How does a small helical protein grip a surface crowded with carboxylates and amides? That is the problem posed by this site on a DUF2004 domain-containing protein from Clostridium. Such groups are well solvated, and a binder that covers them has to make up for the water it displaces. Every structure and every change in binding described here is a computed prediction, with no measurement behind it.

The target sequence is MKSSDIIEYLEQNGLEEVEQLEQNDEYILIKFFYDFDKDEVKAAENYANEECDFEADSDEWYDEFYMPYLKDIALDNVEGIIEDAMEELDIEGKYRQMENDSKSLGYIKFIVVFTKIDSEIDLDEVLNDFND

The starting minibinder, 69 residues long, is RSRRRMELRRVEQRIGYAEVAIRGLVQYAERRNDAGDADDDDLRHYAPEYAELVAHYDALLAERARLLQ

Folding the sequences together gives this model.
Amino acid sequence: MKSSDIIEYLEQNGLEEVEQLEQNDEYILIKFFYDFDKDEVKAAENYANEECDFEADSDEWYDEFYMPYLKDIALDNVEGIIEDAMEELDIEGKYRQMENDSKSLGYIKFIVVFTKIDSEIDLDEVLNDFND
Amino acid sequence: RSRRRMELRRVEQRIGYAEVAIRGLVQYAERRNDAGDADDDDLRHYAPEYAELVAHYDALLAERARLLQ
């Protein structure tokens, strides 16, 4: 299980700023970003405009409609990329969304941990033990 | 091969996003018209955005067709 192969795969699938945080004999921990493109942003904007009674740029428009729509897109796409990586590279992985520093950044941060298929490592515990 | 499959999946997602954007625009414009906000040619205000979205949608359909060949 090579860190460089995993990073290259994630980058080829459009994930941004893919960075190894930790590697040992048991697992590899990676941070990356999902950057929203203009198609996703436009869909979220027009969805929020249609669904929300409040003005664009209001806190409700952003927090209750716009960002939840974009987060669902990011989660769906990241899930698919990670599942494809596990199949293609014959590894096991689990990911988590990290908190952004501000609400208007156009991206979502993630961490992912990968192990060999036969590993007995508790991936949830690795992710839970990571500071932030 | 797996790259083409990933590209096709992404194009189909973007087709869906374009459809949401178009529906949202049309429904928003209709709601404003129903509320009497049409005094300022509001519907004409949205025509350029509608045209751009439809052109982008058509381009995505053409890209999907290319990938399916």
């Amino acid at each position: 299980m090579k860190s460089s192969d995993i990073i290259e795969y994630l980058e080829q699938n459009g994930l941004e700023e893919v960075e190894q945080l930790e590697q040992n004999d048991e697992y590899i921990l990676i941070k990356f970003f999902y950057d929203f493109d203009k198609d996703e942003v436009k869909a979220a904007e027009n969805y929020a405009n249609e669904e929300c009674d409040f003005e664009a740029d209001s806190d409700e428009w952003y927090d209750e409609f716009y960002m939840p729509y974009l987060k669902d897109i990011a989660l769906d796409n990241v899930e698919g990329i990670i599942e494809d990586a596990m199949e293609e590279l014959d590894i096991e992985g689990k990911y988590r969304q990290m908190e952004n520093d501000s609400k208007s950044l156009g991206y979502i941060k993630f961490i992912v941990v990968f192990t060999k298929i036969d590993s007995e490592i508790d991936l949830d515990e690795v992710l839970n033990d990571f500071n932030d | 091969r797996s790259r083409r499959r990933m590209e096709l999946r992404r194009v189909e997602q973007r087709i869906g996003y374009a459809e949401v954007a178009i529906r949202g625009l049309v429904q928003y414009a209709e709601r404003r018209n129903d509320a009497g906000d049409a005094d300022d040619d509001d519907l004409r205000h949205y025509a350029p955005e509608y045209a751009e979205l439809v052109a982008h949608y058509d381009a995505l359909l053409a890209e999907r067709a290319r990938l399916l060949q």

The binder's first helix lies along a mostly helical stretch of the target, while its second helix contributes Glu49 and His56. Each design is made from, and compared with, the current lead, meaning the best design so far.

When M6A/R9Y/H56D is introduced, the complex with the target is predicted to be weaker. In the starting binder, Met6 rests against target Asn13, Arg9 forms a salt bridge with target Asp84, and His56 hydrogen-bonds to target Asp39. The variant has no reliable modeled placement, so its contacts are unknown. Chemically, it shortens a packing side chain, removes a favorable charge and puts a carboxylate near Asp39, any of which could contribute.

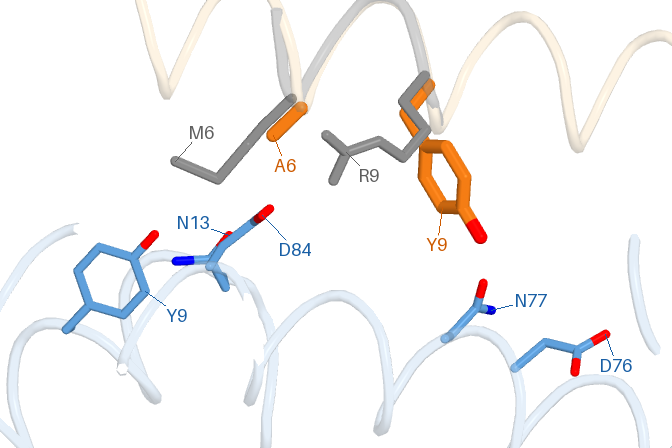
R9Y and M6A, overlaid on the earlier pose near target Asn13 and Asp84, with old side chains gray, new ones orange and target residues blue. Dashes in these pictures mark polar contacts in a single prediction; some don't hold up in repeat predictions, and the text doesn't count them.

For the M6R/R14K/Q27D variant, predicted binding deteriorates. Besides Met6, this alters binder Arg14, which pairs with target Asp37 and lies against Asp39, and binder Gln27, which leans on target Glu50. No dependable complex emerges. An aspartate beside Glu50 might be repelled, but the three replacements cannot be judged separately here.

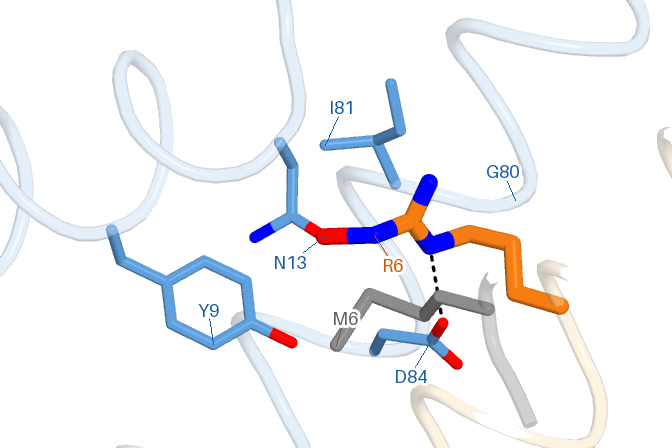
M6R beside target Tyr9, Asn13, Ile81 and Asp84.

The modeling suggests that Q13R/Y17R/V20N loosens binding relative to the current lead. These residues occupy the middle of the first helix: Gln13 hydrogen-bonds to target Asn77, Tyr17 lies across target Asp39, Glu40 and Ile73, and Val20 meets target Ala43 and Tyr69. The variant's position on the target is uncertain. Plausibly, extra positive charge cannot compensate for losing an aromatic ring and a nonpolar side chain, even on an acidic surface.

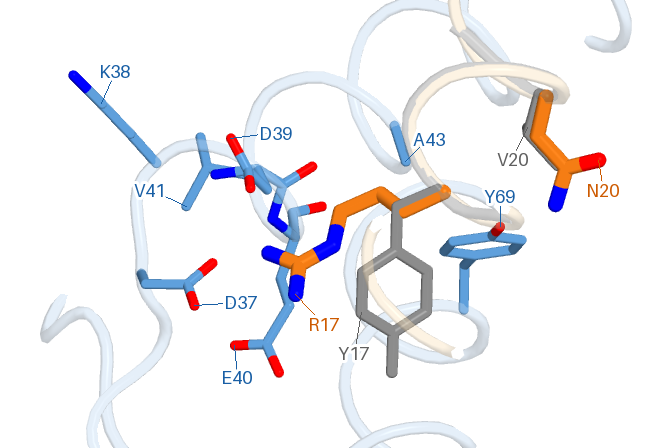
Y17R and V20N, superimposed on the earlier pose, with target Asp39, Glu40, Ala43 and Tyr69.

So, L25F versus the current lead: the variant is expected to bind more weakly. Binder Leu25, on the first helix, only grazes target Asn46, and the phenylalanine version finds no convincing pose. The rigid ring may fit poorly at this margin, although so light a contact does not explain the result. The starting binder remains the lead.

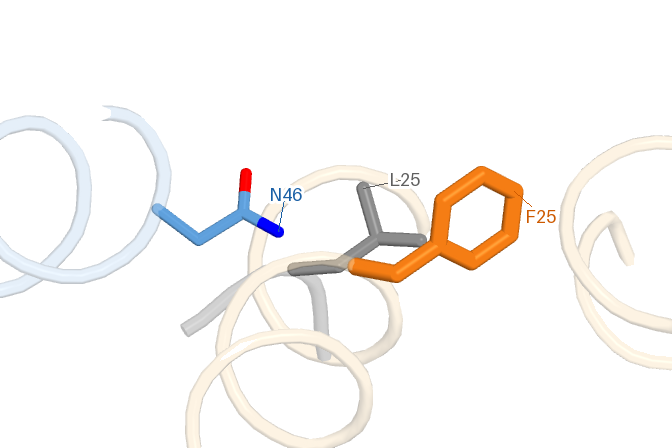
L25F next to target Asn46.

The P48R mutant looks like a large improvement in predicted binding. Position 48 is on the binder's second helix, and neither proline nor arginine keeps up a contact with the target, so direct contacts offer no explanation. Proline lacks the backbone NH used in helical hydrogen bonding, and removing it may steady the helix that presents Glu49. Added positive charge may also suit the acidic target from a distance. P48R is carried forward.

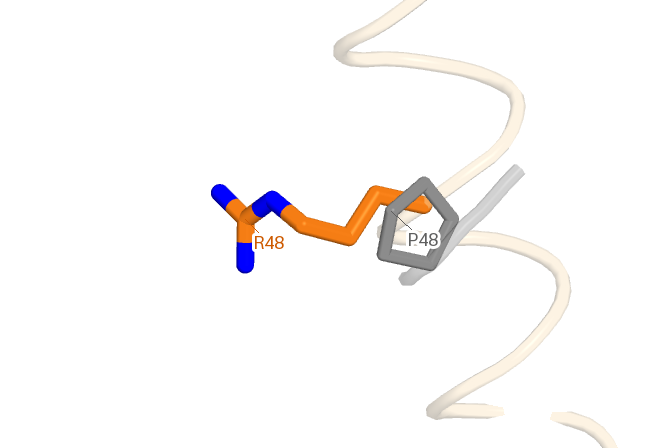
P48R on the binder, with no target residue near enough to draw.

If the binder takes on R14K/N33V/D34R, its engagement with the target is predicted to be enhanced. Lys14 does what Arg14 does in the lead, forming a salt bridge with target Asp37 and resting on Asp39. Binder positions 33 and 34, late in the first helix, make no lasting target contact before or after. The contacts therefore leave the gain unexplained, though D34R makes the binder more positive, which might help. All three replacements enter the current lead.

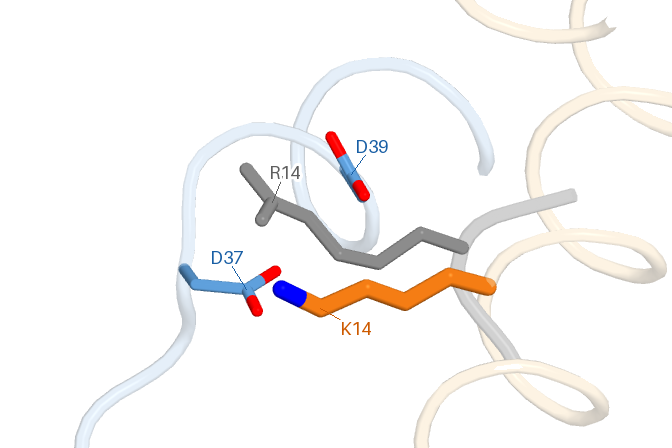
R14K facing target Asp37 and Asp39.

When R31T is introduced, the computed complex is much weaker. In the lead, Arg31 reaches from the first helix to hydrogen-bond with the backbone of target Asn49, Glu50 and Cys52, where a helix gives way to a loop. Thr31 holds no steady contact, and new packing of binder Tyr28 against target Glu50 does not make up for it. Arginine's length and multiple donors seem well matched to backbone carbonyls that threonine cannot reach.

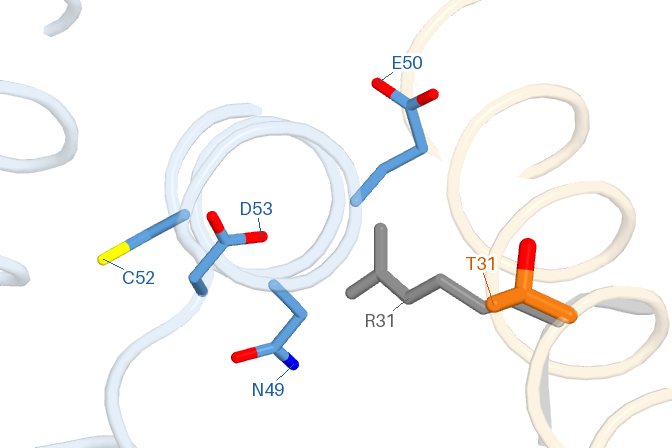
R31T with target Asn49, Glu50, Cys52 and Asp53.

For the A21T variant, modeled binding deteriorates sharply. Binder Ala21 nestles against target Lys42 and Asn46, with a backbone hydrogen bond to the latter. Thr21 instead hydrogen-bonds to the backbone of target Ala43, and contacts shift along the helix. Binder Arg5, Tyr17 and Val20 pick up target Asp84, Ala43 and Tyr47, respectively, while binder Tyr28 leaves target Asn49 and binder Arg31 loses its bonds to target Asn49 and Glu50. The branched side chain apparently levers the helix into a poorer position.

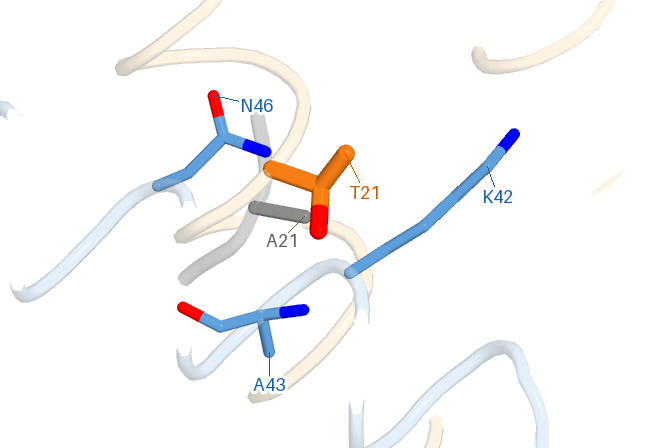
A21T among target Lys42, Ala43 and Asn46.

The modeling suggests that L53V greatly loosens binding compared with the current lead. Leu53, on the binder's second helix, only brushes target Lys42 and Asn46, and the variant cannot be placed with confidence. Those contacts hardly account for so large a loss. Valine is shorter and less favorable in helices, so it may disturb the binder's own structure.

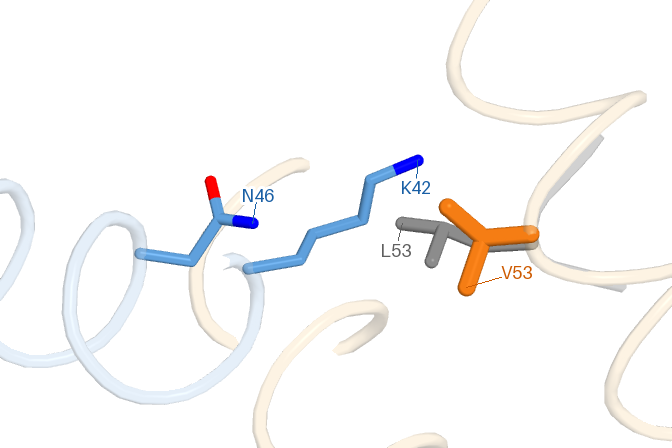
L53V near target Lys42 and Asn46.

Next, K14A/L25Y/E49D versus the current lead: the variant is predicted to bind far more weakly. Alanine cannot keep the salt bridge from binder Lys14 to target Asp37, aspartate shortens the reach of binder Glu49 toward its partner, target Lys42, and tyrosine puts a ring at position 25, near target Asn46. With no trustworthy pose and three simultaneous changes, the loss cannot be assigned to any one.

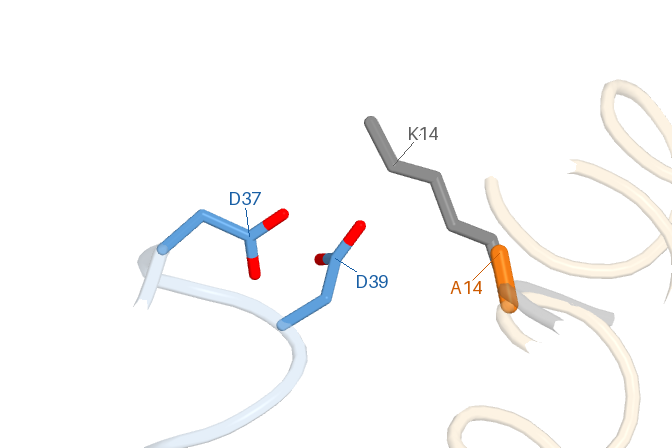
K14A opposite target Asp37 and Asp39.

The K14H mutant looks like an improvement in computed binding. Lys14 forms a salt bridge with target Asp37, whereas His14 hydrogen-bonds to both Asp37 and Asp39 and still lies against the latter. Histidine is often neutral, so the inference is that a compact ring with well-placed donors can serve this pair of carboxylates better than a flexible, charged chain. His14 joins the current lead.

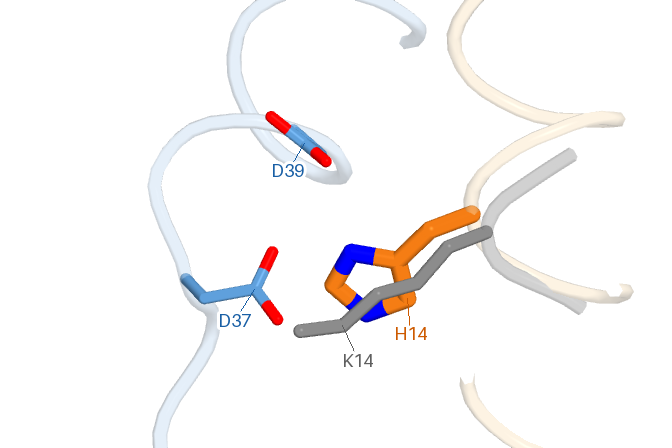
K14H alongside target Asp37 and Asp39.

If the binder takes on Q27E, its engagement with the target is expected to be roughly preserved. Glu27 rests against target Glu50 as glutamine does, although it brings like charges close together. Water may screen the repulsion, or the packing may matter more than the terminal group. The lead keeps Gln27.

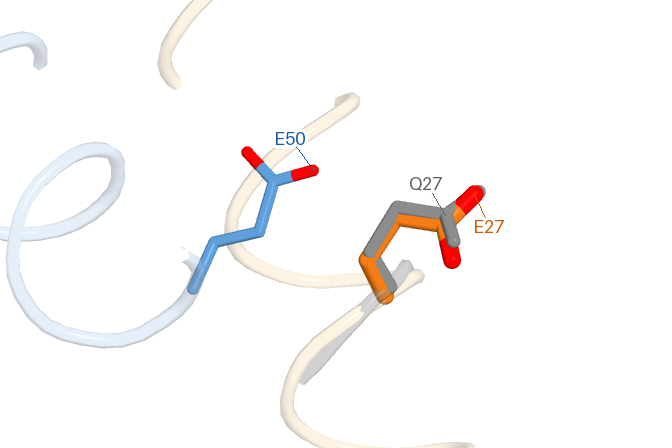
Q27E beside target Glu50.

When H14Y/Y17K/Y28S is introduced, the predicted complex is far weaker. In the lead, His14 bonds to target Asp37 and Asp39, Tyr17 covers target Asp39, Glu40 and Ile73, and Tyr28 lies on target Asn49. The variant has no well-defined binding arrangement. A larger ring at 14 and the loss of rings at 17 and 28 probably spoil the fit along the first helix, in unknown proportions.

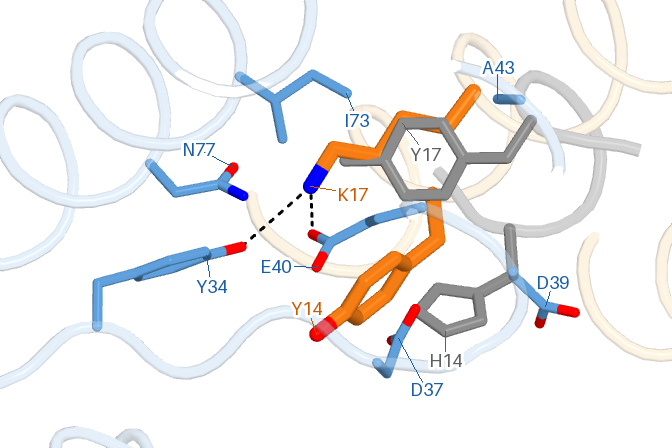
Y17K and H14Y with target Asp37, Asp39, Glu40 and Ile73.

For the Q13R/H14K/L25F variant, binding is predicted to deteriorate greatly. It replaces the binder glutamine that bonds to target Asn77, gives up the histidine spanning target Asp37 and Asp39, and enlarges the residue near target Asn46. Its new contacts cannot be read reliably. Lysine at 14 and phenylalanine at 25 each rank lower in single-replacement comparisons, so this design says little about Q13R alone.

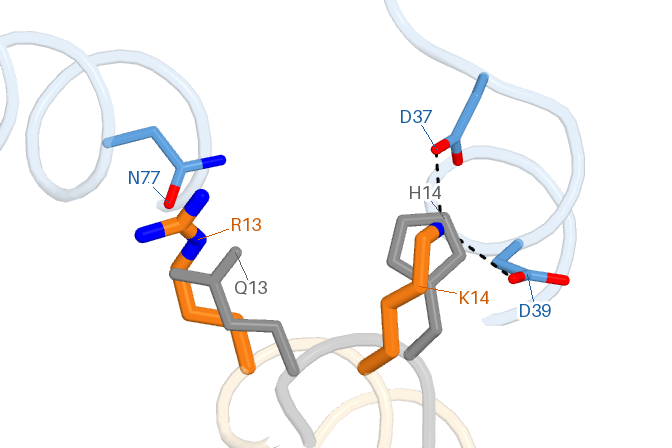
H14K and Q13R near target Asp37, Asp39 and Asn77.

The modeled complex suggests that Y17V loosens binding severely relative to the current lead. Val17 still touches target Asp39 and Glu40 but falls short of Ile73. Elsewhere, binder His14 and Glu49 lose their hydrogen bonds to target Asp39 and Asn46, respectively, and binder Ala21 leaves target Lys42. New contacts from binder Arg5, Met6 and Arg9 to target Glu87, Asn13 and Gly80 do not compensate. The tyrosine ring appears to span two target helices and help seat the surrounding interface.

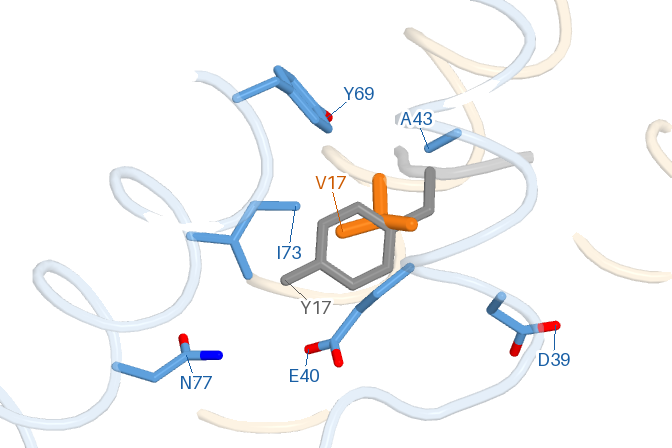
Y17V with target Asp39, Glu40, Ala43, Tyr69 and Ile73.

So, G24V versus the current lead: the variant binds much more weakly in the prediction. Binder Gly24, on the first helix, makes only glancing contact with target Asn46 and Glu50, and the valine version has no credible docked position. Glycine's contribution may be the room it leaves, allowing a close approach that a branched side chain would obstruct.

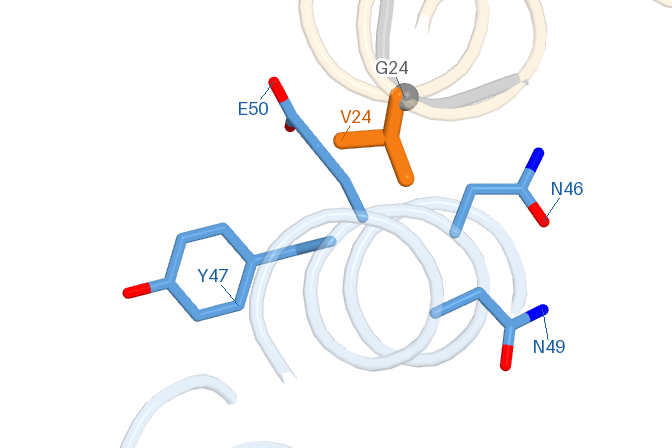
G24V, laid onto the earlier pose, with target Asn46, Tyr47, Asn49 and Glu50.

The A21Q mutant looks like a large step backward in predicted binding. In the lead, Ala21 sits against target Lys42 and makes a backbone hydrogen bond with target Asn46, while the variant's placement is unresolved. Glutamine and threonine differ in shape, yet both fare badly here, which suggests that there is little room for more than a methyl group.

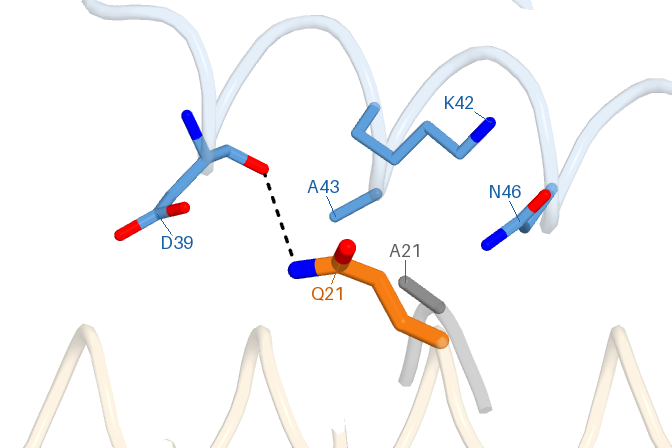
A21Q among target Asp39, Lys42, Ala43 and Asn46.

The best design overall carries R14H/N33V/D34R/P48R relative to the start. It is predicted to bind far better than the starting binder, and its interface is modeled with confidence.

Its sequence is RSRRRMELRRVEQHIGYAEVAIRGLVQYAERRVRAGDADDDDLRHYAREYAELVAHYDALLAERARLLQ

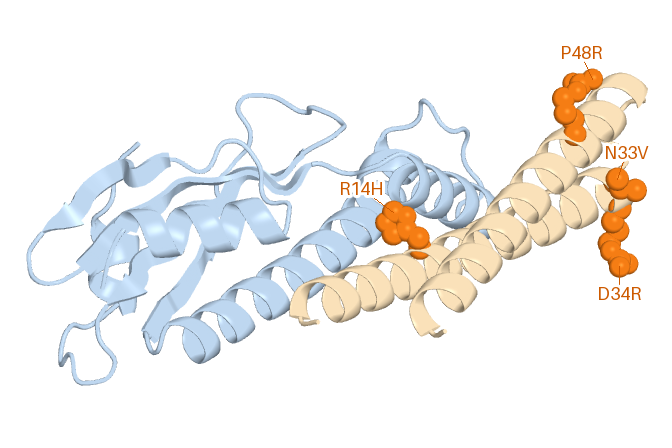
The final complex, with the target pale blue, the binder pale orange and side chains that differ from the start as orange spheres.

For this target, the predictions favor a closely seated helix with a packed center and polar contacts on either side. At the center, they prefer a large aromatic residue at binder position 17, reaching target Ile73, and very small residues at 21 and 24. At binder position 14 they favor donors for target Asp37 and Asp39, with histidine ahead of lysine, and at 31 a long donor, arginine, for the target backbone around Asn49 to Cys52.

Other modeled contacts are retained but never tested singly. Binder Arg9 and Glu49 complement the charges of target Asp84 and Lys42, binder Gln13 and His56 hydrogen-bond to target Asn77 and Asp39, and binder Val20 and Tyr28 supply packing. Position 27 accepts glutamine or glutamate. Away from direct contact, arginine is strongly favored over proline at 48.

The predictions argue against adding bulk at binder positions 21 and 24, placing an aromatic ring at 25, or shortening Tyr17, Arg31 or Leu53. Positive charge may help against this acidic surface, but the favored designs add it while preserving the close fit of the first helix.